Q: The target is a winged helix-turn-helix protein: MSTLNNENLLKPKSQQERVIAVCSDGKYRTLDDIQREIKKRFNQFDTTPAISAKLRETGRLFKYGYVKDKYHKINEKTKKACYYYTLKRVSNERS

The starting binder is a nanobody: QVQLVESGGGLVQAGGSLRLSCAASGNLRSIHNVGWYRQTPGSQRELVATIESKNGRFAGNTNYVDSVKGRFTISGDNAKNTVYLQMSSLKPEDTAVYYCNLESDSPDGDYDDDYWGQGTQVTVSS

Structure prediction before any mutation:
């Protein structure tokens, strides 16, 4: 329960598990990219607001052993920020 | 928008204590998480502790990275819109610039905004 195993990454049973399965591979992705990957891997449609909400559930992510990391880039033409997200292992940073 | 002022850093001997403050102002209604991060030169900013927030109240679940569990406590004072990091049993490896971060929902829920302070230096001498 505290960490997803390989079977849960391949057959996630909840929206939270789908988001973790996509976001825990060390790559940063936009919410749209996460949505597309969820559809591709699991044939499920999760809206970008729902995905963002799961990434905001800090306590639940900690129970799975993850913390959100993000950055943004400014689009030079539109001057709007574009946000990229990943989940990092909290336990990998033990000393 | 949201503004942050960190304070409370300084020089302290190993084994000592400091309390960092993050005073927030502006519209805090949509803040859902507050975090303390720290950074040493040449490294990425790393998470230290979080406290969940709802409706401008810093009173939700707390979370700590393992290296500070039992030594650091994050808490909030909602009357002052301030989040604290109480640091005890400080070690030289805790030396860093400490940053407060507030995360806010976008109006549509499509992304998170971040608000960062300027940072406060903590130096722990041996």
């Amino acid at each position: 329960m505290s960490t997803l195993n390989n079977e849960n990454l391949l057959k996630p049973k909840s929206q939270q598990e789908r988001v973790i399965a996509v976001c825990s591979d060390g790559k940063y992705r936009t919410l749209d990219d996460i949505q597309r990957e969820i559809k591709k891997r699991f044939n499920q449609f999760d809206t970008t607001p729902a995905i963002s909400a799961k990434l905001r559930e800090t306590g639940r992510l900690f129970k799975y052993g993850y913390v959100k990391d993000k950055y943004h880039k400014i689009n030079e033409k539109t001057k709007k920020a574009c946000y990229y997200y990943t989940l990092k292992r909290v336990s990998n940073e033990r000393s | 928008q949201v503004q942050l002022v960190e304070s409370g850093g300084g020089l302290v001997q190993a084994g000592g204590s400091l309390r960092l403050s993050c005073a927030a102002s502006g519209n805090l209604r949509s803040i859902h998480n507050v975090g303390w991060y720290r950074q040493t030169p040449g490294s990425q900013r790393e998470l230290v502790a979080t406290i969940e927030s709802k409706n401008g109240r810093f009173a939700g679940n707390t979370n700590y990275v393992d290296s500070v569990k039992g030594r650091f406590t994050i808490s909030g004072d909602n009357a002052k819109n301030t989040v604290y990091l109480q640091m005890s049993s400080l070690k030289p490896e805790d030396t860093a610039v400490y940053y407060c971060n507030l995360e806010s929902d976008s109006p549509d829920g499509d992304y998170d905004d971040d608000y960062w302070g300027q940072g406060t230096q903590v130096t722990v001498s041996s």

A: All structures and outcomes here come from computation, not from experiment.

Q: Suppose someone swaps in E52->D and D110->E, numbering sequentially along the binder. Is that an upgrade for binding?

A: No, a large predicted downgrade. E52 in CDR2 hydrogen-bonds to the backbone of target G59, and D110 in CDR3 to target T48. With one acid shortened and the other lengthened, the candidate cannot be placed reliably, so preserving charge is apparently not enough.

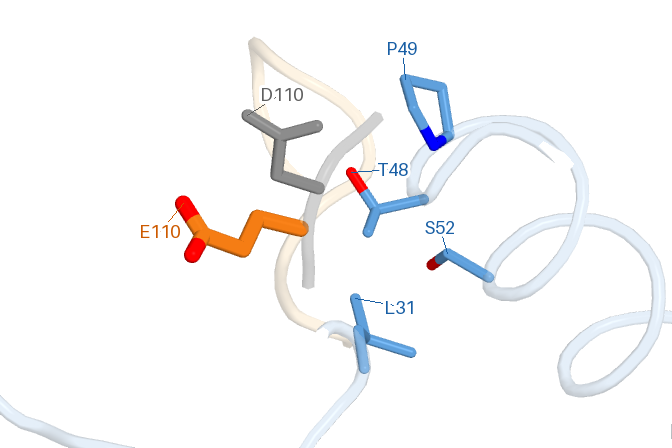
D110->E is shown near target T48 and S52, with the old side chain gray, the new one orange and target residues blue. Here and below, any dashes link polar atoms that lie close in one sampled model; the discussion ignores those that don't recur across predictions.

Q: Is H32->N harmful or helpful?

A: Harmful, the prediction suggests. H32 in CDR1 rests against target R56, and with asparagine no dependable binding arrangement emerges. A ring probably gives the arginine a broader surface than a small amide can.

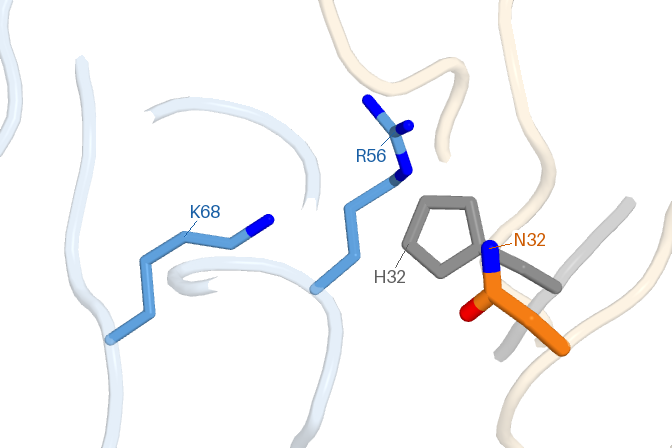
H32->N is shown with target R56 and K68.

Q: Would a candidate with E103->K, Y111->L and D112->Y outcompete the working design?

A: No, it is predicted to lose badly. In CDR3, E103 forms salt bridges with target K68 and K70, D112 pairs with both and with R56, and Y111 lies against target Y83. The candidate finds no convincing fit, plausibly because it removes two acids and adds a positive charge opposite a basic patch.

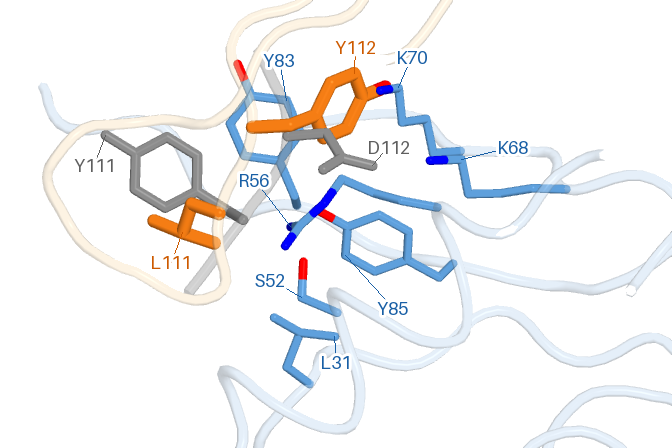
D112->Y and Y111->L are overlaid on the earlier design's pose near target R56, K68, K70 and Y83.

Q: Should H32->Y count as a gain-of-binding mutation?

A: Yes, it gains predicted binding and enters the working design. Tyrosine keeps the contact with target R56 and adds hydrogen bonds to K68 and K70, likely through its far-reaching hydroxyl. The binder shifts: D112 moves its packing from target R56 to Y83 and Y85, and E103 loses its salt bridge to target K68.

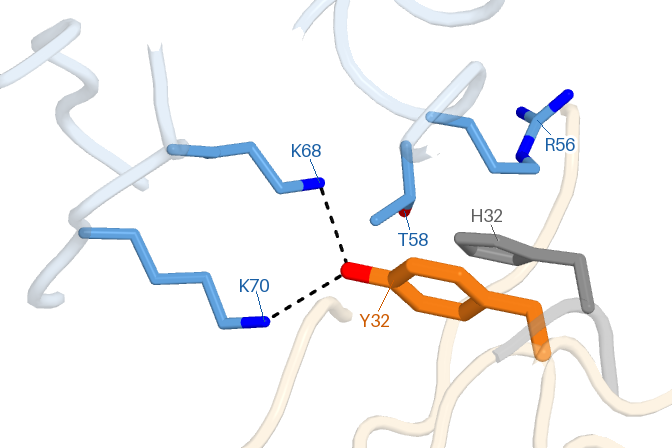
H32->Y is shown among target R56, T58, K68 and K70.

Q: Would swapping in Y32->W, S106->F and D113->E be an upgrade?

A: No, a steep computed downgrade, with no trustworthy placement. Tryptophan lacks the hydroxyl that Y32 offers the target lysines. S106 only grazes target R56, while D113 hydrogen-bonds to target Y83. All three replacements are larger, so crowding may contribute, but none can be singled out.

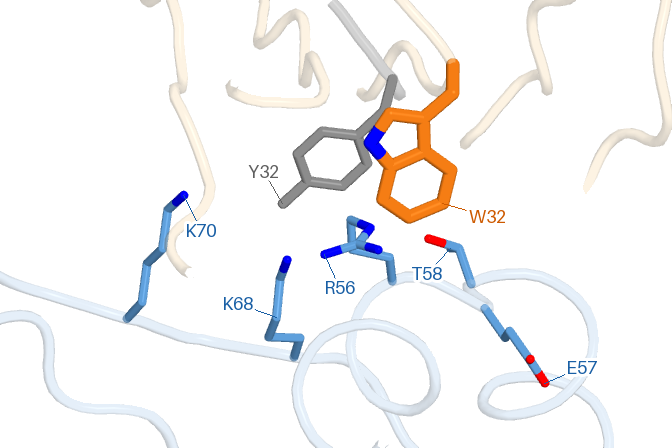
Y32->W is shown beside target R56, K68 and K70.

Q: Is combining D105->Q, P107->D and D112->W harmful or helpful?

A: Harmful, as modelled. Q105 still touches target R56 but loses the salt bridge, and D107 gives up proline's faint contacts. W112 lies across target R56, K68, K70 and Y85, without aspartate's salt bridges to the lysines. The binder shifts, losing CDR2 contacts with target T58 and G59. Broader packing seems a poor trade for charge pairing here.

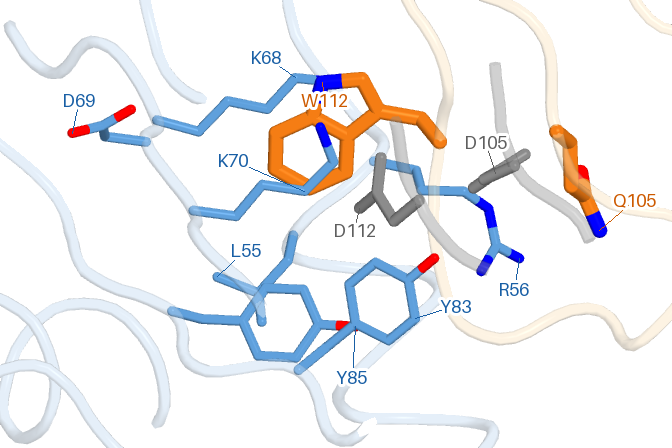
D112->W and D105->Q are shown with target R56, K68, K70 and Y85.

Q: Would Y111->H with D113->P outcompete the working design?

A: Yes, it is expected to, and both mutations carry forward. H111 retains the packing against target Y83, whereas P113 loses aspartate's hydrogen bond to it. Binder D112 gains a backbone hydrogen bond with target K70, although Y32 and D114 lose their polar links to that lysine. Proline may steady the loop in a useful shape, but its effect is not isolated.

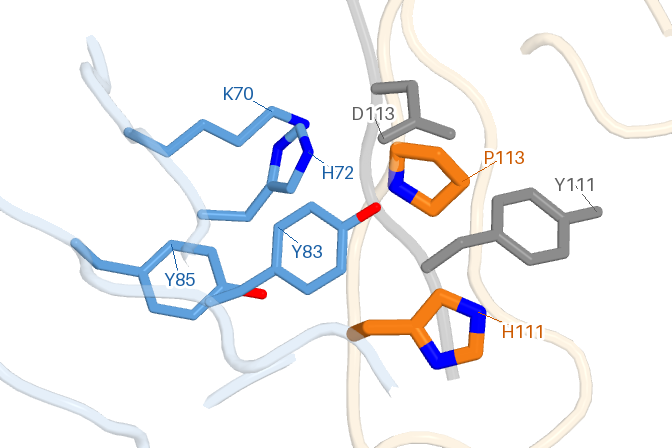
D113->P and Y111->H are shown near target K70, Y83 and Y85.

Q: Do Y32->W, D112->V and P113->Y make a gain-of-binding candidate?

A: No, predicted binding falls sharply, and the position on the target becomes uncertain. Y32's hydroxyl bond to target K68, D112's salt bridges to target K68 and K70, and the rigidity of the lightly touching P113 all go at once. Any could matter.

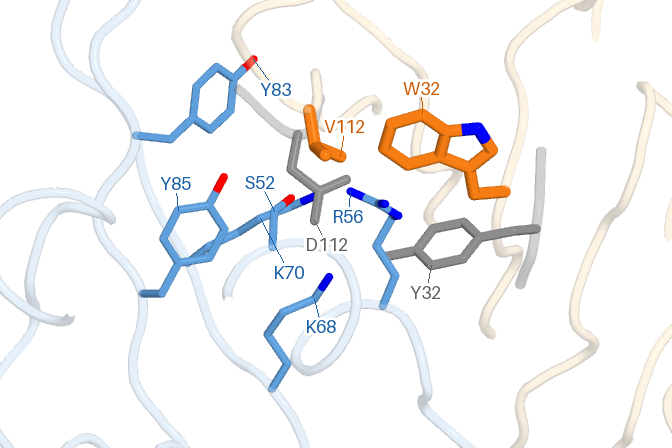
D112->V and Y32->W are shown with target R56, K68, K70 and Y85.

Q: Suppose Y32->F, N33->T and D110->G go in. Is that an upgrade?

A: No, a major downgrade in the prediction. F32 still meets target R56 but cannot hydrogen-bond to K68. T33 keeps contact with target T58 and adds a hydrogen bond, while position 110 stays marginal. Binder D112 switches from target K70 to R56, so a looser hold on the lysines may be the cost.

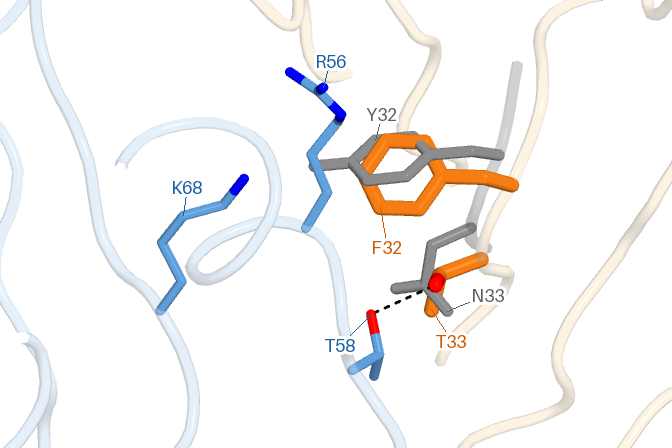
Y32->F and N33->T are shown beside target R56, T58 and K68.

Q: Is G109->D harmful or helpful?

A: Neither, by the prediction, so G109 stays. Glycine only brushes target L31, and aspartate finds no lasting partner. Extra negative charge seems to offer little without something to pair with.

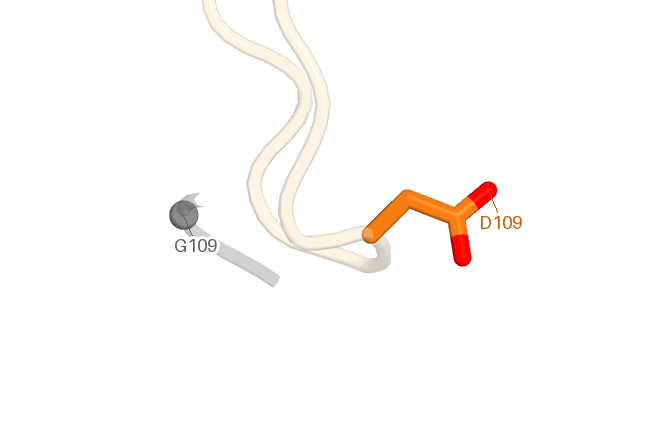
G109->D is shown with the old binder laid onto the new pose and no target residue near enough to draw.

Q: Would the T50->F candidate outcompete the working design?

A: Yes, the prediction says it would, and F50 is kept. Threonine at this CDR2 position touches only target T58, while phenylalanine covers T58, G59 and F62. Glycine leaves room on that helix, which a nonpolar ring plausibly fills. Binder Y32 also regains its hydrogen bond to target K70, and N33 its bond to target T58.

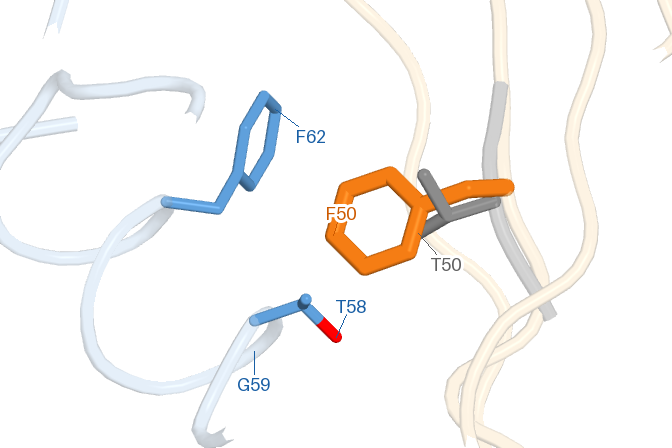
T50->F is shown with target T58, G59 and F62.

Q: Should Y32->F with N33->K be considered a gain of binding?

A: No, it loses predicted binding. F32 preserves the packing against target R56 and T58 but drops both hydrogen bonds to the lysines. K33 touches target T58 without asparagine's hydrogen bond. Binder D112 again leaves target K70 for R56, hinting that Y32's hydroxyl helps organize this patch.

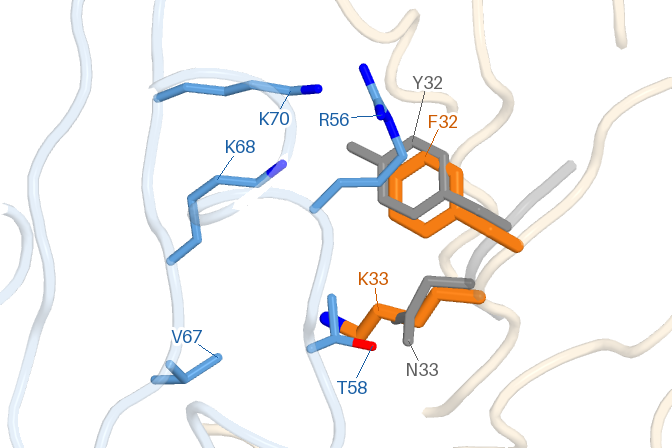
Y32->F and N33->K are shown among target R56, T58, K68 and K70.

Q: Suppose someone introduces P107->Y and H111->Y. Would that be an upgrade?

A: No, more of a wash in the computed result, and the working design is unchanged. Position 107 has no persistent target contact either way, and both rings at 111 rest against target Y83.

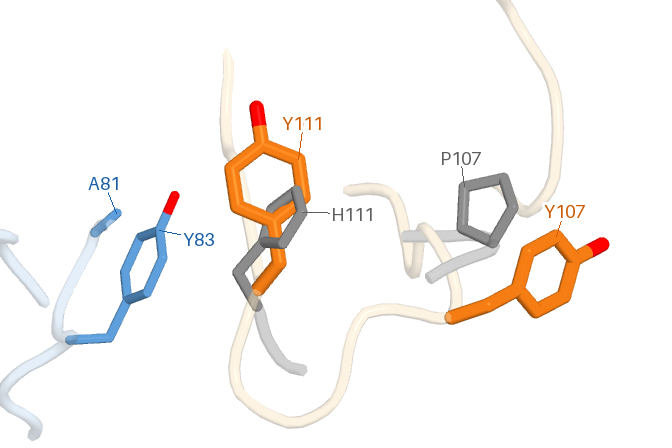
H111->Y and P107->Y are shown with target A81 and Y83.

Q: Does D110->Y hurt or help?

A: Neither, as modelled, and it is not retained. Aspartate has no stable partner, whereas tyrosine packs against and hydrogen-bonds to target T48. Binder G109 also gains a backbone hydrogen bond to target S52. The contacts do not explain why no benefit follows.

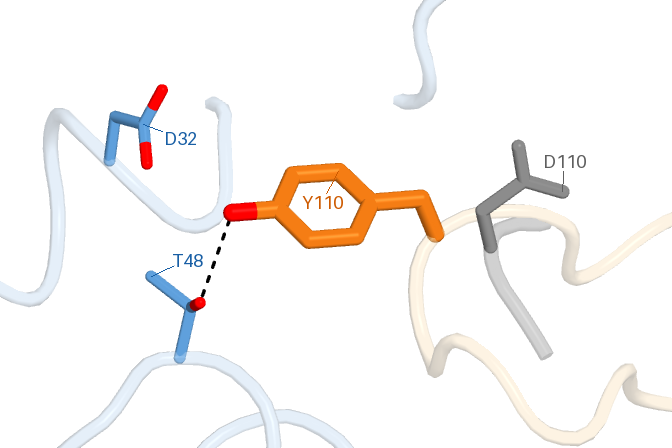
D110->Y is shown near target D32 and T48.

Q: Would a candidate carrying F50->Y, E103->Y and P113->L outcompete the working design?

A: No, it is expected to fall far behind, with no well-defined complex. It adds a hydroxyl where F50 meets target T58, G59 and F62, removes E103's charge opposite target K68 and K70, and frees the backbone at 113. Their separate costs are unknown.

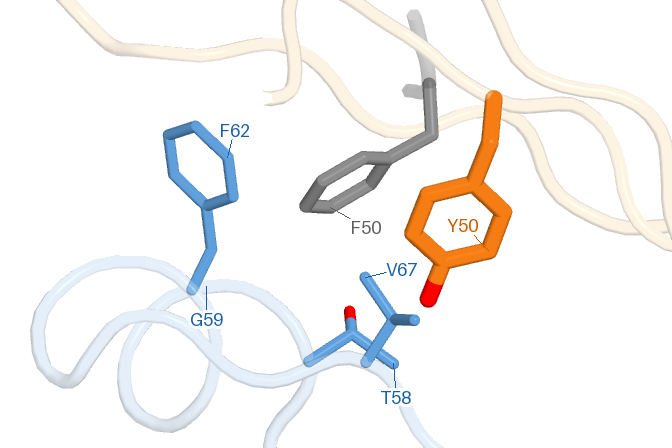
F50->Y is shown beside target T58, G59, F62 and V67.

Q: Is Y32->E a gain-of-binding mutation?

A: No, the predicted loss is large. Tyrosine engages target R56, T58, K68 and K70, while glutamate merely skims R56. Binder E52 also loses its hydrogen bond to target G59. Even beside basic residues, an acid apparently cannot replace the ring and its hydroxyl.

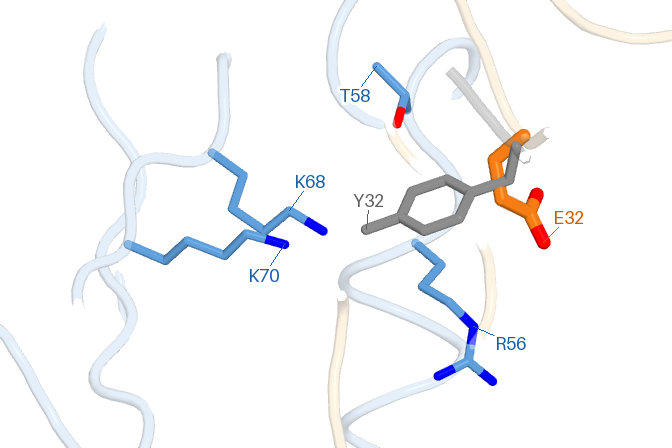
Y32->E is shown with target R56, T58, K68 and K70.

Q: Suppose N33->F and F50->L are swapped in. Is that an upgrade?

A: No, a severe predicted downgrade, leaving no reliable placement. F33 cannot make asparagine's side-chain hydrogen bond to target T58, and L50 lacks the flat ring covering target T58, G59 and F62. Crowding at one position or poorer coverage at the other could be responsible.

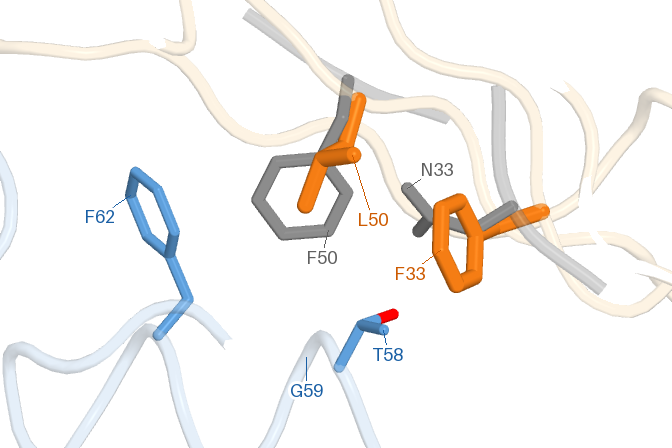
F50->L and N33->F are shown near target T58, G59 and F62.

Q: Are S104->L, P107->Y and H111->Y together harmful or helpful?

A: Helpful, by the prediction, and all three are kept. Positions 104 and 107 make no sustained target contact before or after, and 111 stays against target Y83. Binder G109 gains a backbone hydrogen bond to target S52, and D112 gains packing against target Y83, while Y32 and D105 lose some packing. The two tyrosine mutations were neutral as a pair, so S104->L appears decisive in this combination, perhaps by shaping CDR3.

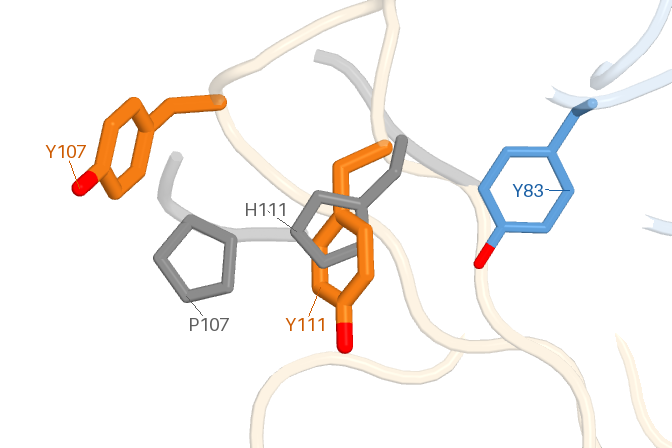
H111->Y and P107->Y are shown with target Y83.

Q: Which design comes out best overall?

A: The one carrying H32->Y, T50->F, S104->L, P107->Y and D113->P, with position 111 back to tyrosine. Its interface is confidently modelled, and it is predicted to bind far better than the start.

Its sequence is: QVQLVESGGGLVQAGGSLRLSCAASGNLRSIYNVGWYRQTPGSQRELVAFIESKNGRFAGNTNYVDSVKGRFTISGDNAKNTVYLQMSSLKPEDTAVYYCNLELDSYDGDYDPDYWGQGTQVTVSS

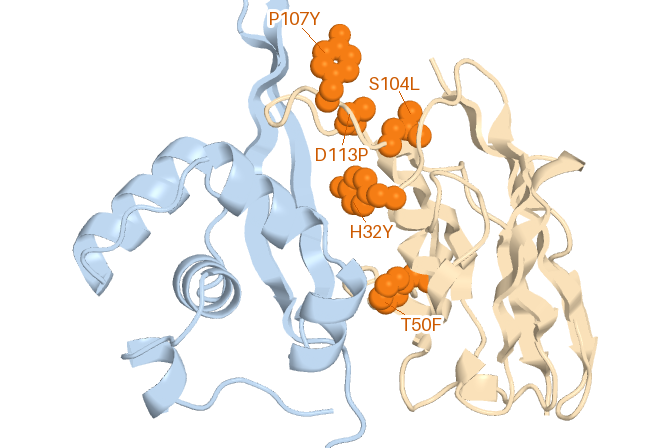
The whole final complex shows the target in pale blue, the binder in pale orange and side chains that differ from the start as orange spheres.

Q: What does this target want from a binder?

A: The predictions favor acids at binder positions 103, 105 and 112, facing the basic patch of target R56, K68 and K70. They favor tyrosine at 32, with a ring for the arginine and a hydroxyl for the lysines. Around target T58, G59 and F62, they favor binder F50, alongside hydrogen bonds from N33 and E52 and framework packing from L47 and N63. Either tyrosine or histidine at 111 suits target Y83, while binder L104 and P113 may help through loop shape.

They argue against replacing Y32, and against combinations that strip the paired CDR3 acids or put a large side chain at 33. New contacts at the edge, such as those with target T48, do not necessarily improve predicted binding.